Client: The target is the copper chaperone PCu(A)C from Alphaproteobacteria: MKKIIIALMMLASFQSVSSAQENKIVISNQWARPILVAGRPGGAYFKIENKGNTADKLMSVTSTASPRLEIHEHTMKDGVMKMSQVDYIEIGPGENVELKPGGYHIMIFDTATQYKDGDQIDLTLHFEKAGAITKTVNVTSTAPTSEN

The starting design is a 93-residue minibinder: EKVLAKVEYPAKNKTMRYRIGEKVAIVDVNFKKEPTEKDIYIALEDAKKILLFLFLDLKKVNVRGVKRDGRRVRFYLQLLKEGDDENEPVDFQ

Where do they meet?

Consultant: The binder's first strand pairs with a target strand at Met81 and Met83. Its first helix lies against the target's Pro41, Met83, Met107 and Phe109, and the following loop reaches target Arg33 and Arg40. These structures and all the binding effects, however believable, are computed rather than measured.

Client: Binder Leu58, in that loop, makes a backbone hydrogen bond to target Arg40. Would L58I help or hurt the interaction?

Consultant: It is predicted to help, so this mutant becomes the working design. Ile58 makes the same bond, so the contacts don't explain the gain.

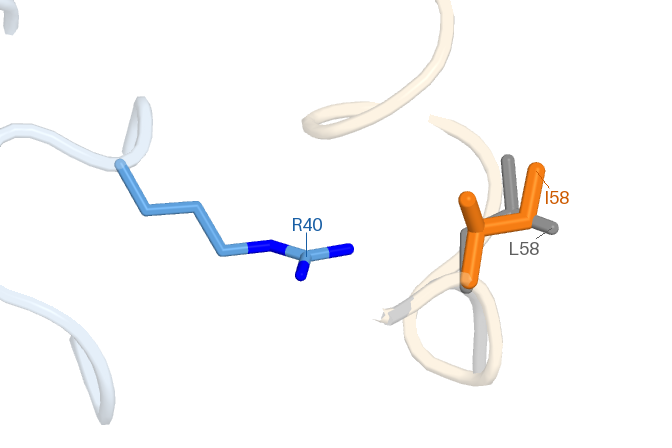
L58I near target Arg40, with the old side chain gray, the new one orange and the target residue blue. In every panel, a dashed line is a polar contact in that particular model; a bond that most other predictions lack is treated as absent in the text.

Client: Binder Lys81 sits in a loop with no lasting target contact. Should K81R go into affinity maturation?

Consultant: It's optional; predicted binding seems unaffected. Arginine finds no steady partner either, and Lys81 stays.

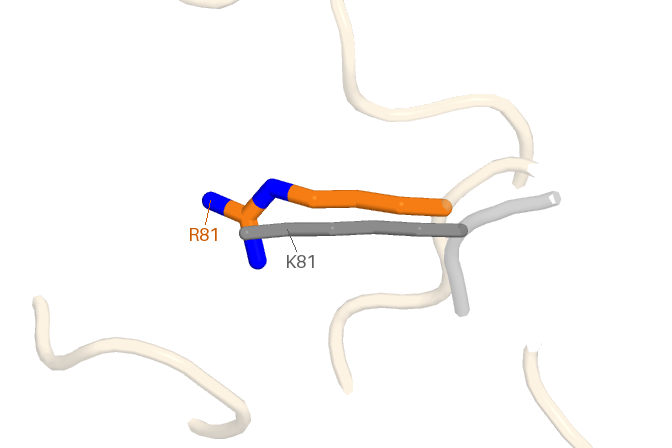
K81R, with no target residue near enough to draw.

Client: Lys49, in the binder's helix, rests against target Pro41 and Phe109 and forms a salt bridge with Asp110, though it lies near the positive Arg68. Explain what K49S does to binding.

Consultant: It impairs predicted binding, so Lys49 stays. Serine only grazes Pro41 and Phe109 and loses the salt bridge. Lysine's reach and charge pairing probably outweigh any repulsion from Arg68.

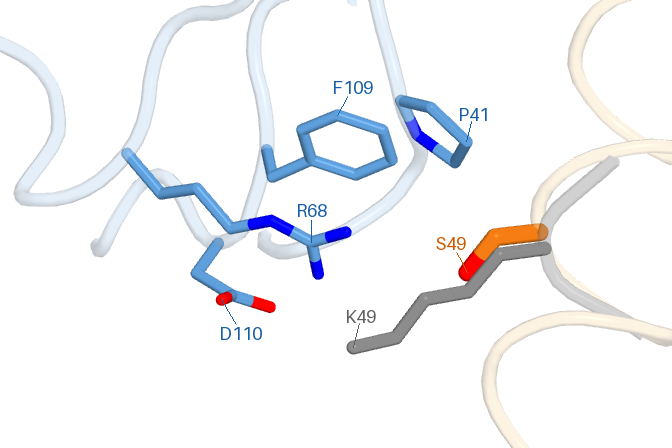
K49S with target Pro41, Arg68, Phe109 and Asp110.

Client: Phe53, in the same helix, nestles among target Arg33, Pro41, Gly42, Met83, His105 and Met107, with a backbone hydrogen bond to Arg33. Would F53S help or hurt?

Consultant: It is predicted to hurt badly and is dropped. The mutant has no reliably modelled position on the target. A small polar side chain presumably cannot fill the largely nonpolar pocket that the ring occupies.

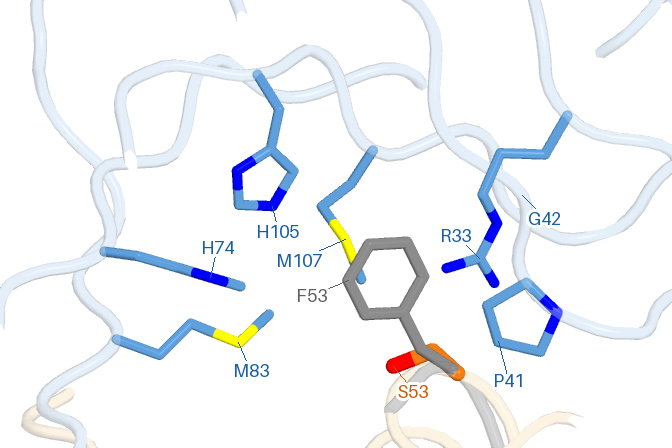
F53S laid onto the earlier design's pose, with target Arg33, Pro41, Met83, His105 and Met107.

Client: Lys59, on the binder's fourth strand, just brushes target Arg40. Should K59E go forward?

Consultant: There's no need; computed binding is about the same, and Lys59 stays. Glu59 also only skims Arg40, perhaps too loosely for the opposite charge to matter.

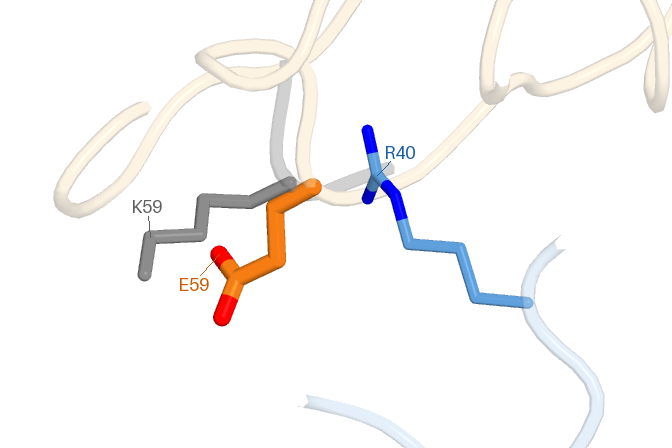
K59E beside target Arg40.

Client: In the working design, loop residue Leu56 lightly touches target Arg33 and Arg40. What does L56P do?

Consultant: It leaves predicted binding essentially unchanged. Pro56 gains a backbone hydrogen bond to Arg40 without evident benefit, so leucine remains.

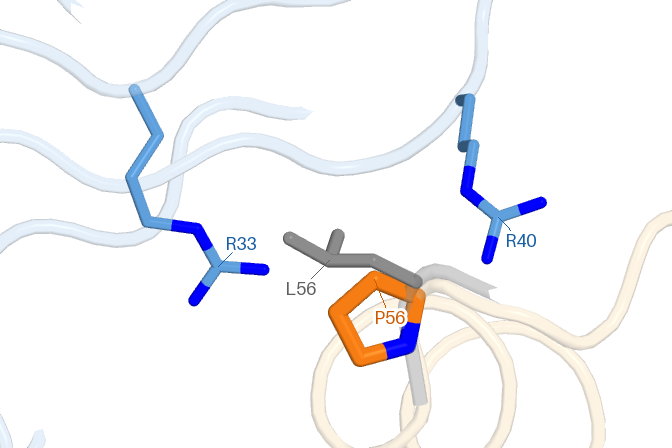
L56P with target Arg33 and Arg40.

Client: Glu8, on the binder's first strand, pairs backbone to backbone with target Met81 and Met83. Would E8F help or hurt?

Consultant: The prediction is that it helps, and it joins the working design. Phe8 keeps the pairing and lies against target Lys82, while binder Val7 gains contact with target Met83. The ring likely reinforces the paired strands by covering the hydrocarbon part of the lysine.

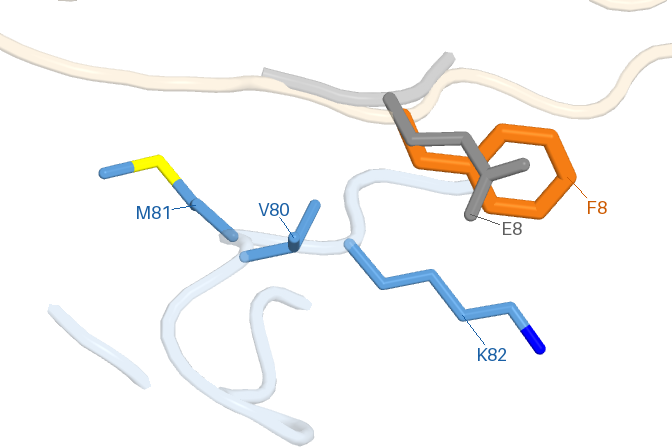
E8F with target Val80, Met81 and Lys82.

Client: Leu52, in the binder's helix, leans on target Arg40 and makes a backbone hydrogen bond to it. Should L52I go into affinity maturation?

Consultant: No; it seems to undermine predicted binding. Ile52 trades Arg40 for target Pro41. Binder Phe55 loses its bond to Arg40 and Val7 its contact with target Met83, although binder Asp46 gains a salt bridge to target Arg68. Isoleucine branches next to the backbone, which may disturb how this end of the helix sits.

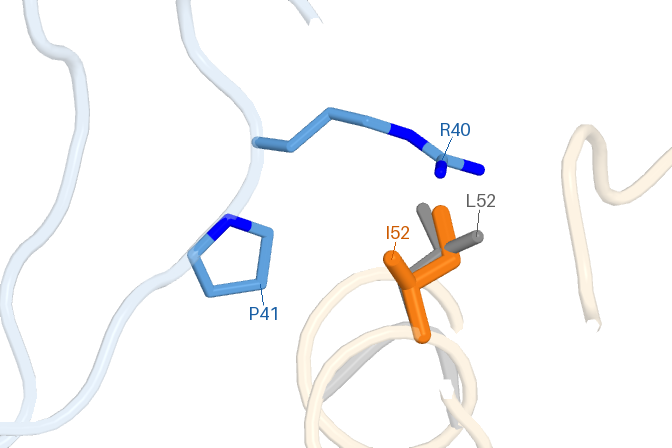
L52I with target Arg40 and Pro41.

Client: Pro10, on the binder's first strand, touches target Lys82 and Ser84. Explain what P10V does.

Consultant: It enhances predicted binding and enters the working design. Val10 still touches Ser84 and now pairs with the backbone of target Met83 and Gln85. Binder Lys12 gains contact with Gln85, and binder Asp46 a salt bridge to target Arg68, while binder Val7 and Leu54 let go of Met83. Proline has no backbone amide hydrogen to donate, so replacing it probably lets the pairing extend, and valine suits strands well.

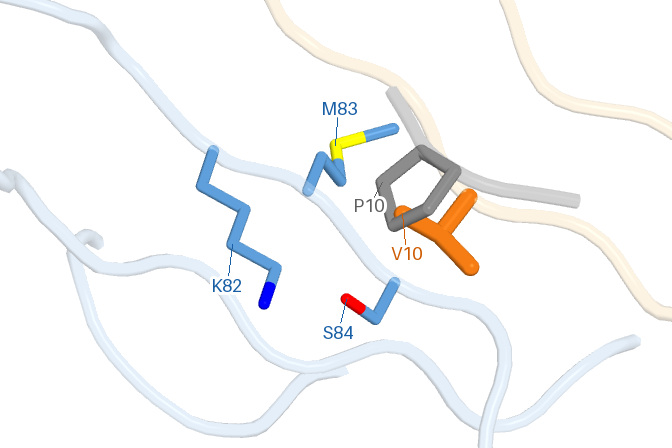
P10V with target Lys82, Met83 and Ser84.

Client: Back to binder Leu52, against target Arg40. Would L52A help or hurt?

Consultant: Neither, really, in the predictions, and Leu52 stays. Alanine keeps both the contact and the backbone bond with Arg40, suggesting that bulk is unnecessary here.

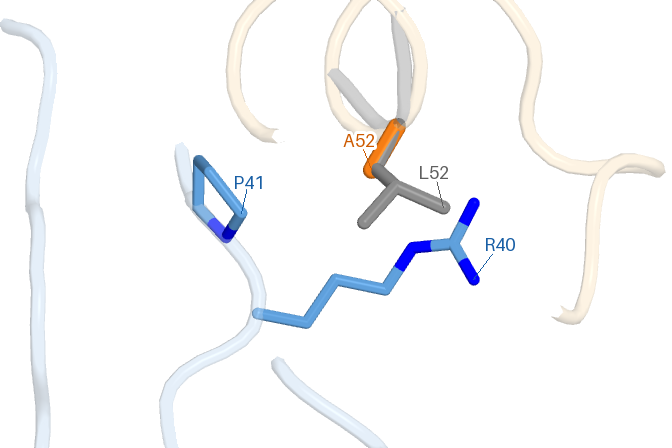
L52A with target Arg40 and Pro41.

Client: Binder Lys59 still only grazes target Arg40. Should K59W go forward?

Consultant: It's optional at most; modelled binding seems unaffected. Even tryptophan hardly reaches Arg40, so the working design keeps lysine.

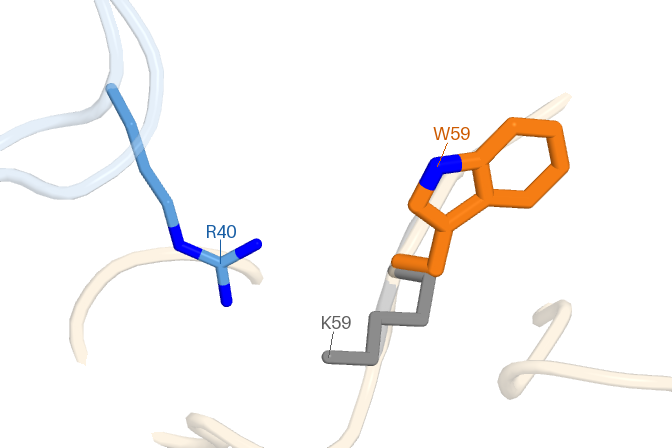
K59W beside target Arg40.

Client: And binder Leu56, on the fringe of target Arg33 and Arg40? Explain what L56N does.

Consultant: Expected binding is about unchanged, and Leu56 stays. Asn56 hydrogen-bonds to Arg33, but a bond at the interface's edge may merely replace one with water.

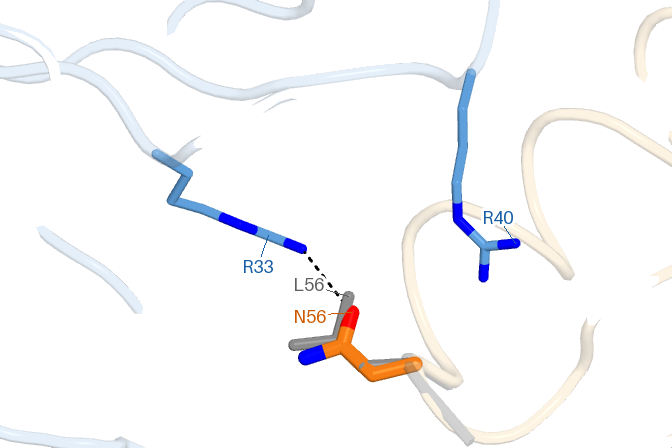
L56N with target Arg33 and Arg40.

Client: Lys12, in a binder loop, lies against target Gln85 and forms a salt bridge with Asp87. Would K12H help or hurt?

Consultant: Neither, as computed. His12 keeps the Gln85 contact and hydrogen-bonds to both residues, plausibly an even exchange for the salt bridge. Lys12 remains.

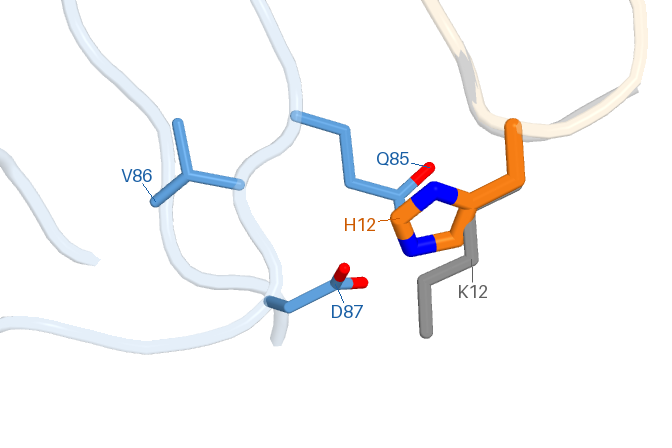
K12H with target Gln85, Val86 and Asp87.

Client: Binder Phe8 covers target Lys82 and pairs with Met81 and Met83. Should F8Y go into affinity maturation?

Consultant: It's optional; predicted binding holds level, and Phe8 stays. Tyrosine makes the same contacts, so its hydroxyl apparently adds little.

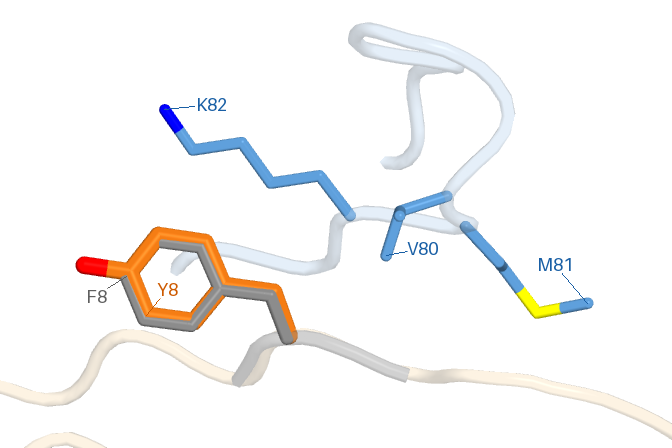
F8Y with target Val80, Met81 and Lys82.

Client: Next along the binder strand, Tyr9 rests on target His72 and Met83. What does Y9W do?

Consultant: It leaves modelled binding much as it is. Trp9 meets the same residues, so tyrosine's ring seems large enough and is retained.

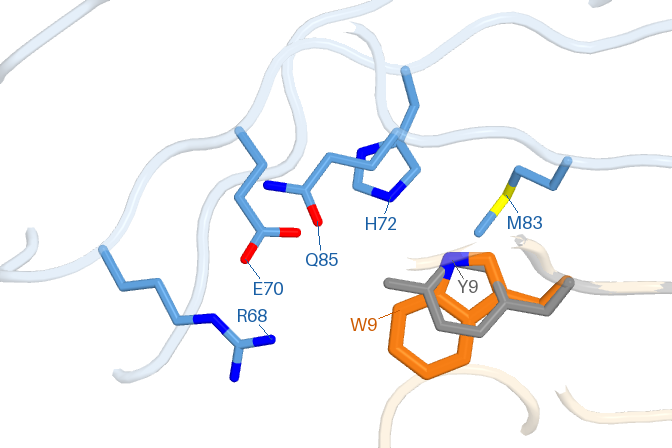
Y9W with target Arg68, Glu70, His72, Met83 and Gln85.

Client: Would L52F help or hurt, given binder Leu52's contact and backbone bond with target Arg40?

Consultant: Neither, by prediction, so Leu52 stays. Phe52 still lies against Arg40. The backbone bonds from binder positions 52 and 55 to that arginine disappear, but one forms from binder Lys59 and may compensate. Of the residues tried here, only isoleucine branches next to the backbone and loses touch with Arg40, which may explain its penalty.

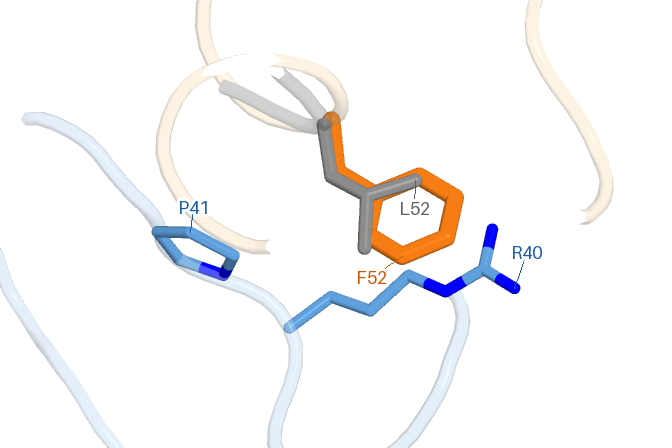
L52F with target Arg40 and Pro41.

Client: Y9V replaces the binder ring resting on target His72 and Met83. Should it go forward?

Consultant: No; it is expected to undermine binding. Val9 loses His72 and scarcely reaches Met83. Binder Ile50 also loses Met83, though binder Leu54 regains it. Since tryptophan is tolerated, this position probably needs the reach and flat face of a ring.

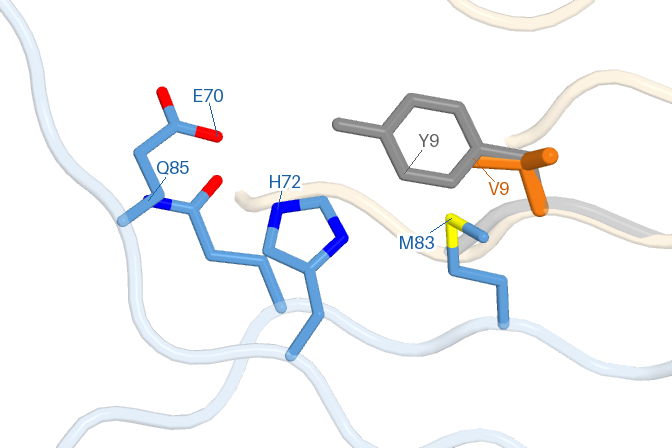
Y9V with target Glu70, His72, Met83 and Gln85.

Client: Binder Phe53 still sits among target Arg33, Pro41, Gly42, Met83, His105 and Met107. Explain what F53V does.

Consultant: It severely impairs predicted binding, so Phe53 stays. Valine retains only Pro41 and Met107, and the backbone bond to Arg33 goes. Binder Phe55 loses its bond to target Arg40, binder Val7 shifts from target Met81 to Met83, and binder Leu54 picks up Met83. Being nonpolar is apparently not enough; the pocket seems to need phenylalanine's size and shape.

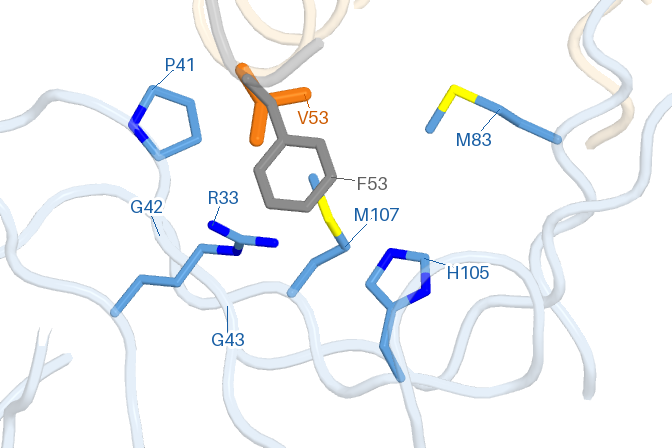
F53V with target Arg33, Pro41, Gly42, Met83, His105 and Met107.

Client: Which design comes out best?

Consultant: The one carrying E8F/P10V/L58I: EKVLAKVFYVAKNKTMRYRIGEKVAIVDVNFKKEPTEKDIYIALEDAKKILLFLFLDIKKVNVRGVKRDGRRVRFYLQLLKEGDDENEPVDFQ

It is predicted to bind far better than the starting design, and its interface is modelled with confidence.

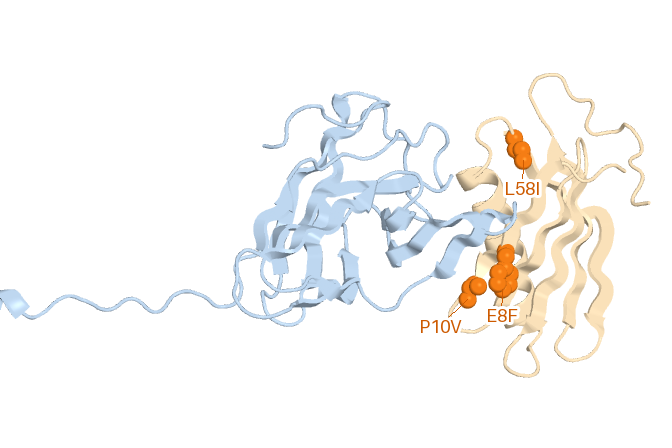
The final complex, target pale blue and binder pale orange, with side chains that differ from the start as orange spheres.

Client: So what does this target want from a binder?

Consultant: The predictions favor a strand paired along target Met81, Met83 and Gln85. On that binder strand, they favor phenylalanine or tyrosine at 8 over target Lys82, tyrosine or tryptophan at 9 against target His72 and Met83, and a residue such as valine at 10 whose backbone can extend the pairing.

In the binder's helix, they favor Phe53 in the pocket around target Pro41 and Met107, and a long, positive Lys49 reaching target Asp110. The following loop holds target Arg40 through its backbone, with isoleucine preferred to leucine at 58. Binder position 52 accepts leucine, alanine or phenylalanine, and the edits tried at 12, 56, 59 and 81 make little difference.

The predictions argue against proline at 10, valine at 9, serine at 49, isoleucine at 52 and, above all, a small side chain at 53.